Fitting a nanobody to a four-helix bundle protein

The target is a four-helix bundle protein from the Parcubacteria group: MIKDVTDLHVYQRSMALILPMKRLVSLLPKNEYTMRDQCTKTMYRIPATIAEGWGKKHSEKEFKRFLEMALGSSDEIITHVRMVNICKFSRVKPETCDALIREYKIVSKELTNLIKKWKNFQ

The starting binder is a nanobody (VHH): QLQLVESGGGLVQAGGSLRLSCTASGSIYRMGWFRQGPGKEREFVAVILLSLDSTYYVDSVKGRFTISRDNAKNTLYLQMNSLKSEDTAVYYCAAPTPGDGLPYYWGKGTRVTVSS

Modelled complex:
Amino acid sequence: MIKDVTDLHVYQRSMALILPMKRLVSLLPKNEYTMRDQCTKTMYRIPATIAEGWGKKHSEKEFKRFLEMALGSSDEIITHVRMVNICKFSRVKPETCDALIREYKIVSKELTNLIKKWKNFQ
Amino acid sequence: QLQLVESGGGLVQAGGSLRLSCTASGSIYRMGWFRQGPGKEREFVAVILLSLDSTYYVDSVKGRFTISRDNAKNTLYLQMNSLKSEDTAVYYCAAPTPGDGLPYYWGKGTRVTVSS
Repeated sequence: MIKDVTDLHVYQRSMALILPMKRLVSLLPKNEYTMRDQCTKTMYRIPATIAEGWGKKHSEKEFKRFLEMALGSSDEIITHVRMVNICKFSRVKPETCDALIREYKIVSKELTNLIKKWKNFQ
Repeated sequence: QLQLVESGGGLVQAGGSLRLSCTASGSIYRMGWFRQGPGKEREFVAVILLSLDSTYYVDSVKGRFTISRDNAKNTLYLQMNSLKSEDTAVYYCAAPTPGDGLPYYWGKGTRVTVSS
């Protein structure tokens, strides 16, 4: 049924979140080096880790292990966006942070469901 | 129950353009387009996250297809430019069920045929 990683809803969502997250990072003060770096690394890691796990999908254990790593990154970026929201940077709208948090909570839920339900066929 | 109705399909020459529409009977917060070519399984084409106005496209259509919406008409669009014969398919719009992100609501599909 599923032929490519792009058929996974969680992959589609995590990819669609790249540009909004890049926009958020671009609005952070330039001297917020750590926050900018952490958000950037984590946002890319989510879909990349899903795709790496997909390459190992013939092993149910390996695919699920990578999905669990992606889940950890998704939960991490939610906290990063919460930290951004707490700092009340003048160029950052709280509504944008809220929307991103909501979307990544859905990513986390989709990963949890996929981990729970994934079954291999040889 | 949410109903999705696609329209705008037809016959077009390679290099041409078509605009597909999908009208929803209720509120939606995410929608996507899928297609099924002759003898092939259904595949992902494009998705829009309506709260962020953010999109993602499969590589084969990137730069040629644009997903957009008209909030007043509760309508999703797929603008297809520079059409190729491999774009020949039945195109479906889909919306996820709330909370789990899986497409649950599908339209009937609209046929697109690209002649060389």

Residues are numbered sequentially along each chain, without an antibody scheme. Nothing here is measured: structures and binding outcomes alike are computed.

The site is mostly helical and joins stretches near the two ends of the target's sequence. Binder L49, L52 and Y56 cover a largely nonpolar patch that includes target Y11, M15, A16, L17, P20, A99 and L100. Binder S51 hydrogen-bonds to target E103, and binder G101 and L102 meet target H9. Binder R30 sits near another positive charge, target R13. Each step mutates the parent, meaning the best binder so far.

If Y104S were made, would you call the result a stronger or weaker binder?

Prediction: neither; comparable to before. Position 104 lies at the end of the binder's third binding loop, CDR3, where neither tyrosine nor serine keeps a lasting contact with the target. Nearby binder L102 loses its contact with target H9 at no evident cost. The starting design remains the parent.

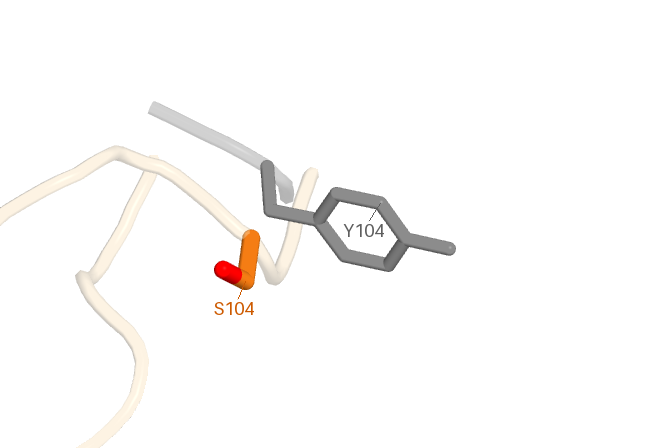
Y104S, with no target residue near enough to draw; close-ups show the old side chain in gray, the new one in orange and target residues in blue. The close-ups each come from a single predicted structure, whose polar contacts are dashed; some don't hold up in repeat predictions, and the text doesn't count them.

Give a verdict on Y56M/G101S: tighter, looser, or the same binding?

Prediction: looser. In the parent, Y56 rests on target Y11, M15 and A16, and the G101 backbone hydrogen-bonds to target H9. The variant cannot be placed reliably on the target. Losing a flat ring or glycine's backbone freedom could be responsible, and neither mutation is kept.

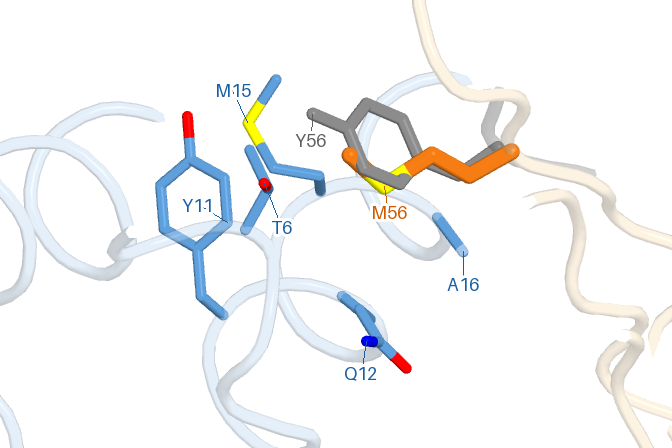
Y56M beside target Y11, Q12, M15 and A16.

Is S54N/Y56R harmful or helpful?

Prediction: very harmful, apparently. Binder S54, in the second binding loop, hydrogen-bonds to the backbone of target A16 and touches P20. The variant's binding geometry is uncertain, but a larger amide and a charged arginine plausibly suit this nonpolar patch poorly. The parent stays.

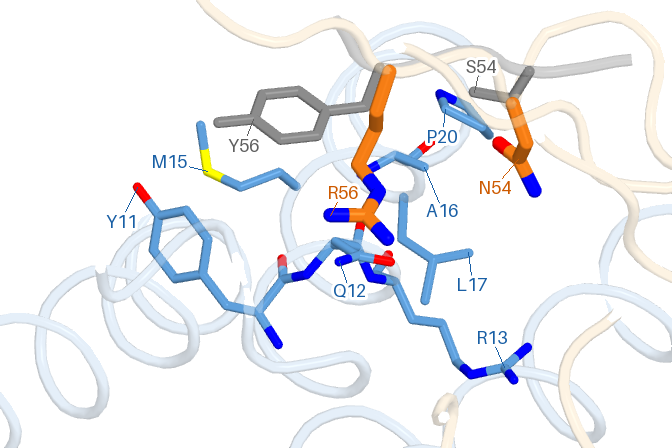
S54N/Y56R laid onto the parent's pose, near target Y11, M15, A16 and P20.

If S54K/Y56R went into the binder, would the complex be more or less stable?

Prediction: much less stable. Again no dependable pose emerges, and the pair is dropped. Two long, positive side chains replace the serine and ring that flank target A16, and burying them would probably be costly without acidic partners.

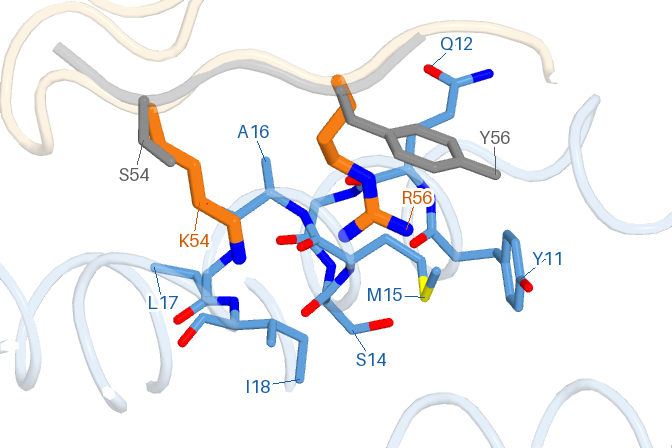
S54K/Y56R laid onto the parent's pose, near target Y11, R13, M15 and A16.

Would S54Y alone make a stronger or weaker binder?

Prediction: weaker. Tyrosine retains a hydroxyl but holds it much farther from the backbone. Although its contacts cannot be assigned, the result suggests that the space beside target A16 and P20 suits a small hydrogen-bonding residue. The binder keeps S54.

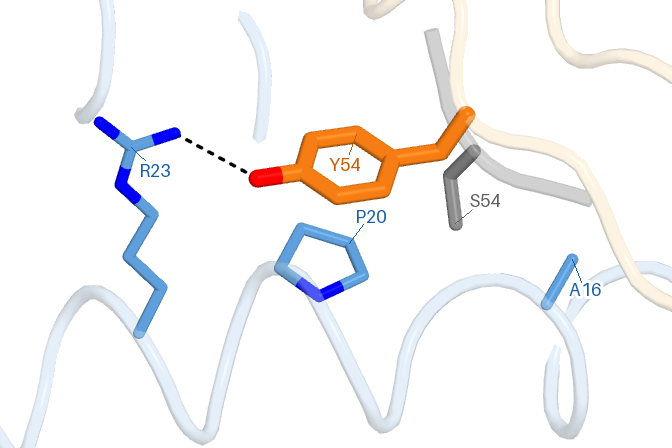
S54Y beside target A16, P20 and R23.

What is your verdict on P103K: tighter, looser, or the same?

Prediction: much tighter. Proline and lysine at this CDR3 position both only graze target H9, and binder L102 stops resting against that histidine, so the contacts do not explain the gain. Removing proline's backbone constraint may let the loop settle differently. P103K joins the parent.

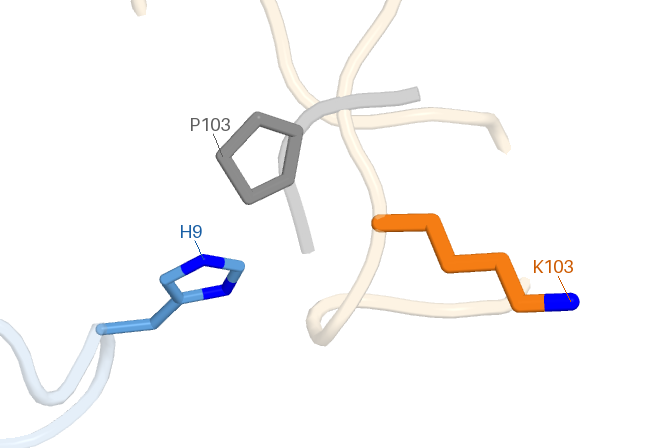
P103K beside target H9.

Does G101P/Y104S harm or help?

Prediction: it helps greatly. Binder P101 preserves the backbone hydrogen bond to target H9 and adds packing against N113, L114 and K117. Binder Y104, which in this parent touches target H9 and hydrogen-bonds to Q12, becomes a serine that bonds to H9. Binder P96 also comes against that histidine.

Proline may both stiffen the loop and supply nonpolar surface. However, the earlier Y104S test used a different parent, so the credit cannot be divided. Both mutations are carried forward.

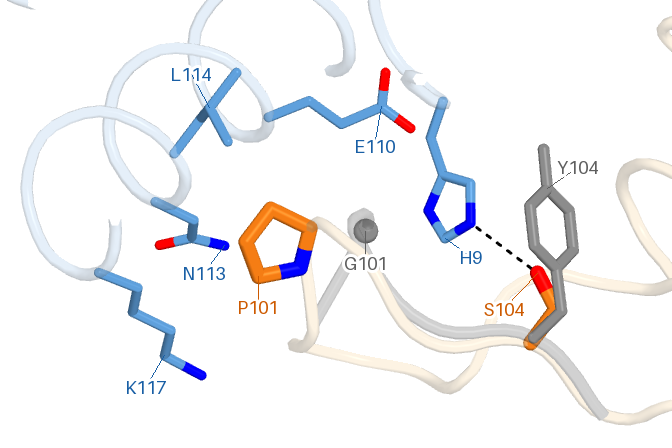
G101P/Y104S with the earlier binder laid onto the variant's pose, near target H9, N113, L114 and K117.

With Y56N/L102F, would the complex be more or less stable?

Prediction: far less stable. Binder N56 still reaches target M15 and A16 but loses Y11. Binder L102 now occupies a hydrophobic cluster of target I2, L114, W118 and F121, where phenylalanine trades F121 for L8 and adds a backbone hydrogen bond to H9. Lost aromatic packing or a poorer fit in the cluster may outweigh the additions. The parent is unchanged.

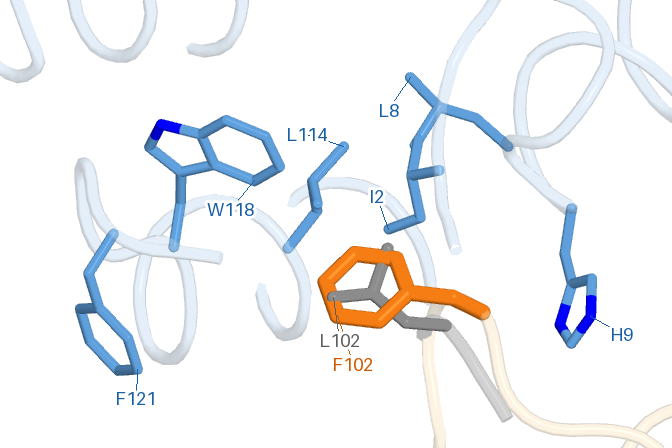
L102F among target I2, L8, H9, L114, W118 and F121.

If I28T/P98E were made, would you expect a stronger or weaker binder?

Prediction: much weaker. Neither position, in the binder's first and third loops, contacts the target consistently before or after, so contacts offer no explanation. The original residues may support loop shape, and both are retained.

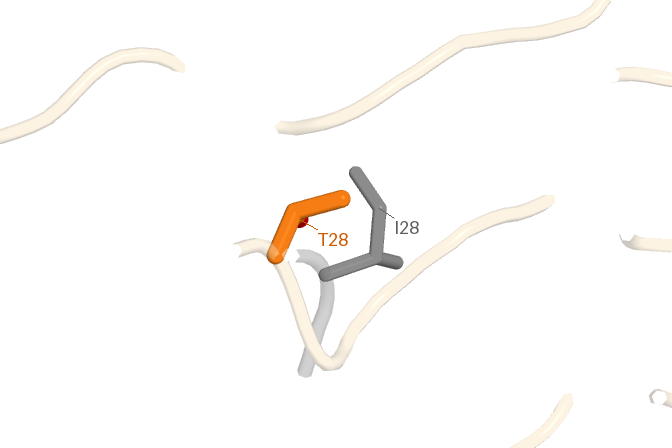
I28T, with no target residue near enough to draw.

Give a verdict on R30D/K103Y: tighter, looser, or the same?

Prediction: about the same. In the binder's first loop, D30 replaces repulsion from target R13 with a salt bridge and bonds to H9, but it gives up Q12 and approaches the negative E110. Binder Y103 picks up target Q12, while binder S54 and P101 lose their hydrogen bonds to target A16 and H9. Gains and losses seem to cancel, and the parent stays.

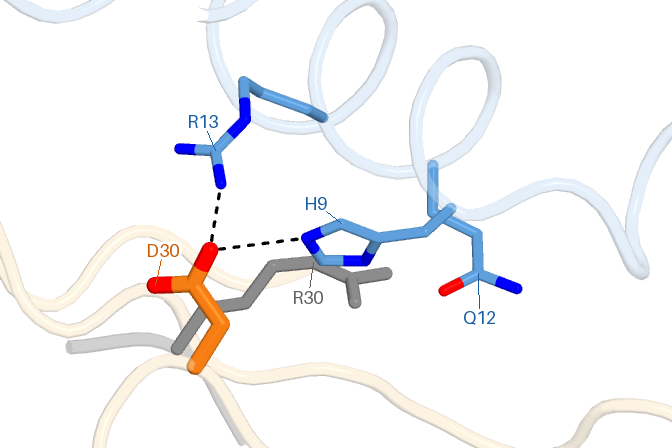
R30D beside target H9, Q12 and R13.

Is L52V/G99S harmful or helpful?

Prediction: very harmful, apparently. In the binder's second loop, V52 keeps target P20 and A99, exchanges E103 for L17 and gains a backbone hydrogen bond to R23. Binder position 99 bonds through its backbone to target K117 either way. These contacts hardly account for so large a drop, though leucine's reach or glycine's flexibility may matter. Both mutations are discarded.

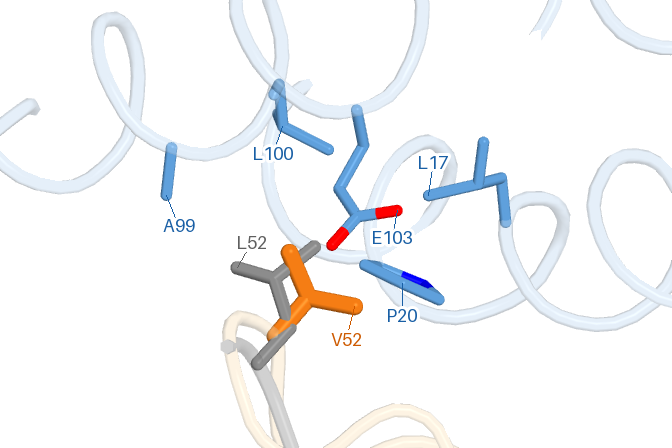
L52V beside target L17, P20, A99, L100 and E103.

If L102E went into the binder, would the complex be more or less stable?

Prediction: much less stable. Leucine nestles among target I2, L114, W118 and F121, whereas glutamate finds no lasting partner. Binder P96 and P101 also lose packing against target H9 and K117, respectively. A carboxylate probably prefers water to this oily cluster, so the parent keeps L102.

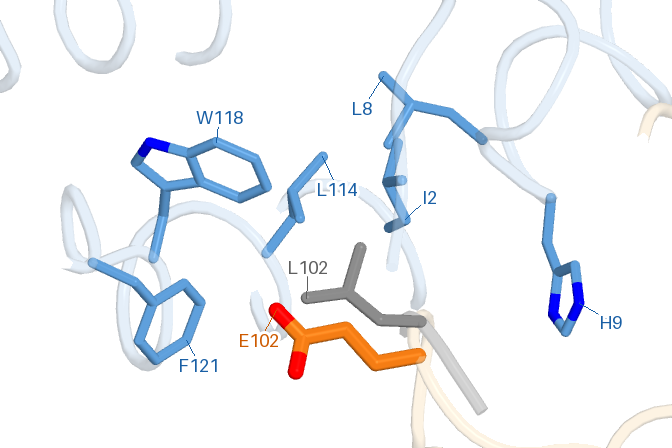
L102E near target I2, L114, W118 and F121.

Would R30N/P101M give a stronger or weaker binder?

Prediction: far weaker. The pair replaces the arginine that hydrogen-bonds to target Q12 and the proline lying against target N113, L114 and K117. Flexible methionine might fail to hold the loop in shape, but with two changes and no reliable pose, the cause stays open. Neither is kept.

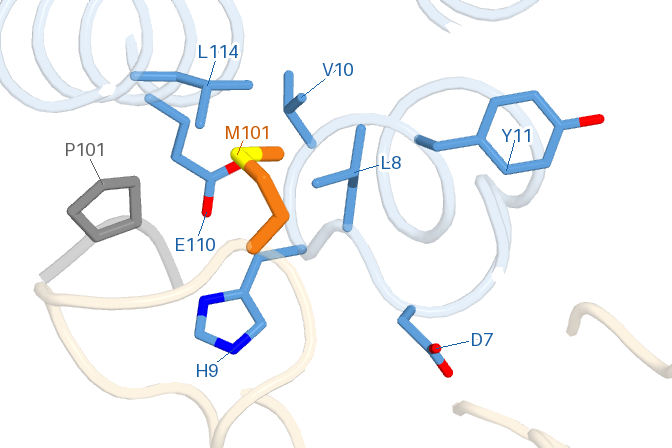
P101M laid onto the parent's pose, near target L8, H9, E110 and L114.

How would you judge R30Y/Y56V: tighter, looser, or the same?

Prediction: looser. Binder Y30 maintains a hydrogen bond to target Q12 and removes the positive charge near R13. Binder V56 touches target M15 and A16 but misses Y11, and binder L49 shifts from target R13 to E103. The lost ring at 56 is a plausible cause, though it is not isolated. The parent stands.

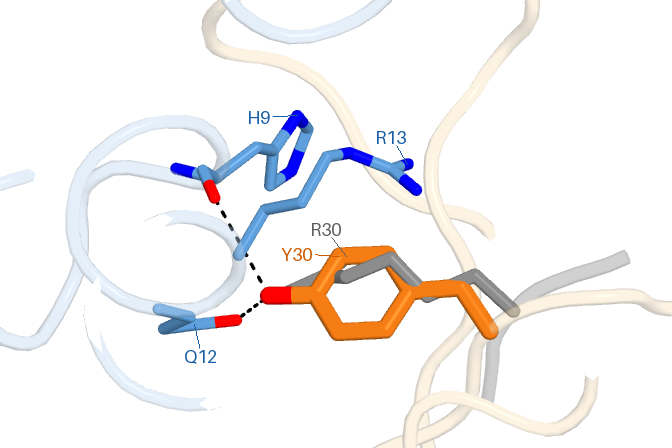
R30Y beside target H9, Q12 and R13.

Is R30Y/S51R harmful or helpful?

Prediction: helpful, apparently. Binder Y30 hydrogen-bonds to target Q12 and lies against Q12 and R13 without arginine's repulsion. In the second loop, binder R51 turns serine's hydrogen bond to target E103 into a salt bridge and rests along R102 and E103, despite sharing R102's charge. Binder L49 and L52 add contacts with target E103 and L100, respectively. Better charge matching at either position could contribute, and both mutations join the parent.

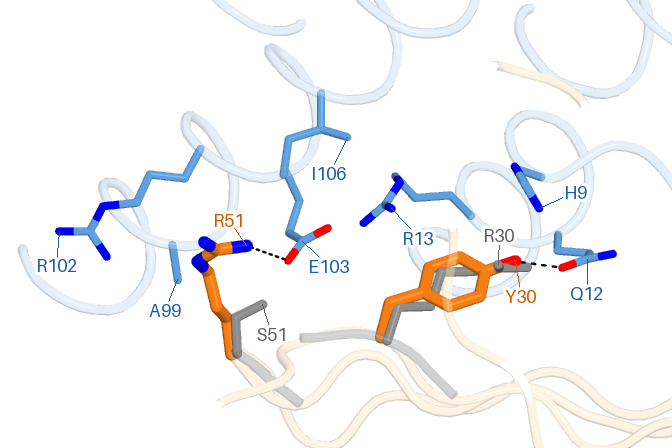
R30Y/S51R beside target Q12, R13, R102 and E103.

Would P96R/S104Y make the complex more or less stable?

Prediction: much less stable. Binder R96 gains a salt bridge to target E110 but leaves H9 and approaches the positive R13. Binder Y104 touches target H9 without serine's hydrogen bond, and binder Y30 and V47 lose packing against target Q12. The two bulky residues may disturb the fit around the histidine, despite new contacts elsewhere. Both are dropped.

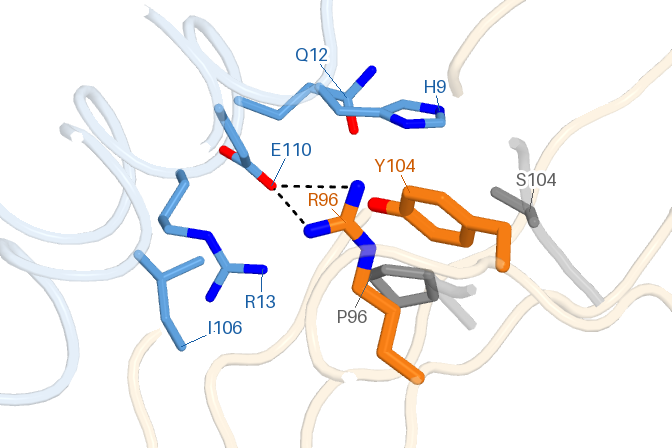
P96R/S104Y with the earlier binder laid onto the variant's pose, near target H9, Q12, R13 and E110.

If Y30T were made, would the binder be stronger or weaker?

Prediction: neither; comparable to the parent. Threonine gives up target Q12 but touches and hydrogen-bonds to R13. An aromatic ring therefore seems unnecessary here if another neutral, polar residue can find a partner. The parent retains Y30.

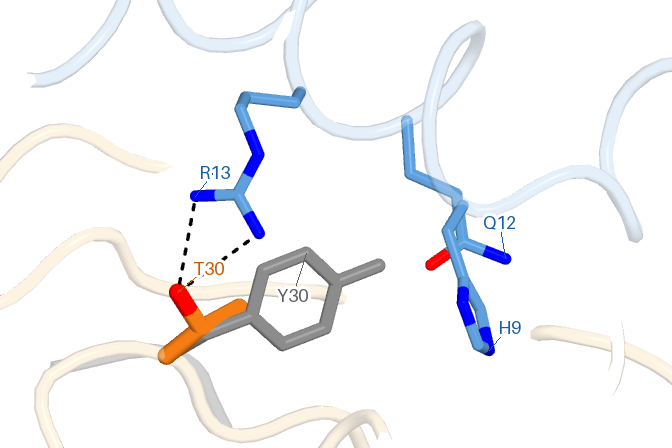
Y30T beside target H9, Q12 and R13.

Give a verdict on L49I/Y56L: tighter, looser, or the same?

Prediction: much looser. Binder I49 meets the same target residues as leucine: R13, A16, L17 and E103. Binder L56 keeps target M15 and A16 but loses Y11, as asparagine and valine do. Hydrophobicity alone may be insufficient at 56, although altered branching at 49 could also hurt. Neither mutation is adopted.

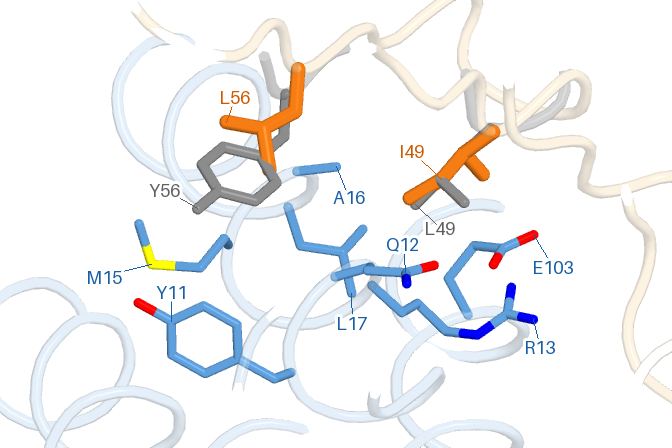
L49I/Y56L beside target Y11, R13, M15, A16, L17 and E103.

The best design overall carries R30Y/S51R/G101P/P103K/S104 in place of the starting residues, the last arising from Y104S. It has a confidently modelled interface and is predicted to bind far better than the start: QLQLVESGGGLVQAGGSLRLSCTASGSIYYMGWFRQGPGKEREFVAVILLRLDSTYYVDSVKGRFTISRDNAKNTLYLQMNSLKSEDTAVYYCAAPTPGDPLKSYWGKGTRVTVSS

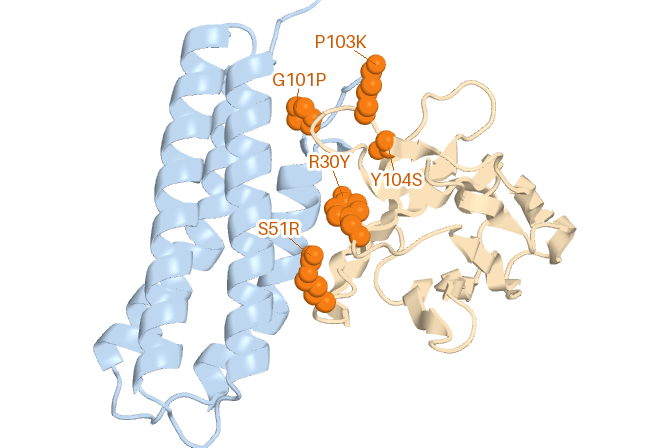
The final complex, with the target in pale blue, the binder in pale orange and side chains that differ from the start as orange spheres.

The predictions favor a binder that covers two nonpolar areas of this target. On one, binder L49 and L52 pack around target L17 and P20, the small S54 bonds to the backbone of target A16, and the aromatic Y56 reaches target Y11. Every variant lacking Y56 fares worse, although each carries a second mutation. On the other, binder L102 supplies a hydrophobic side chain to target I2, L114 and W118.

Around target H9, the favored CDR3 combines P96, P101 and S104, with lysine preferred over proline at 103. Elsewhere, the predictions favor a neutral, polar residue at binder position 30, facing target R13, together with an arginine at 51 that pairs with target E103.

They argue against bulk at binder position 54, losing the ring at 56 and placing a negative charge at 102. They also call for care with loop residues that make no contact, and with new salt bridges that come at the expense of existing packing or hydrogen bonds.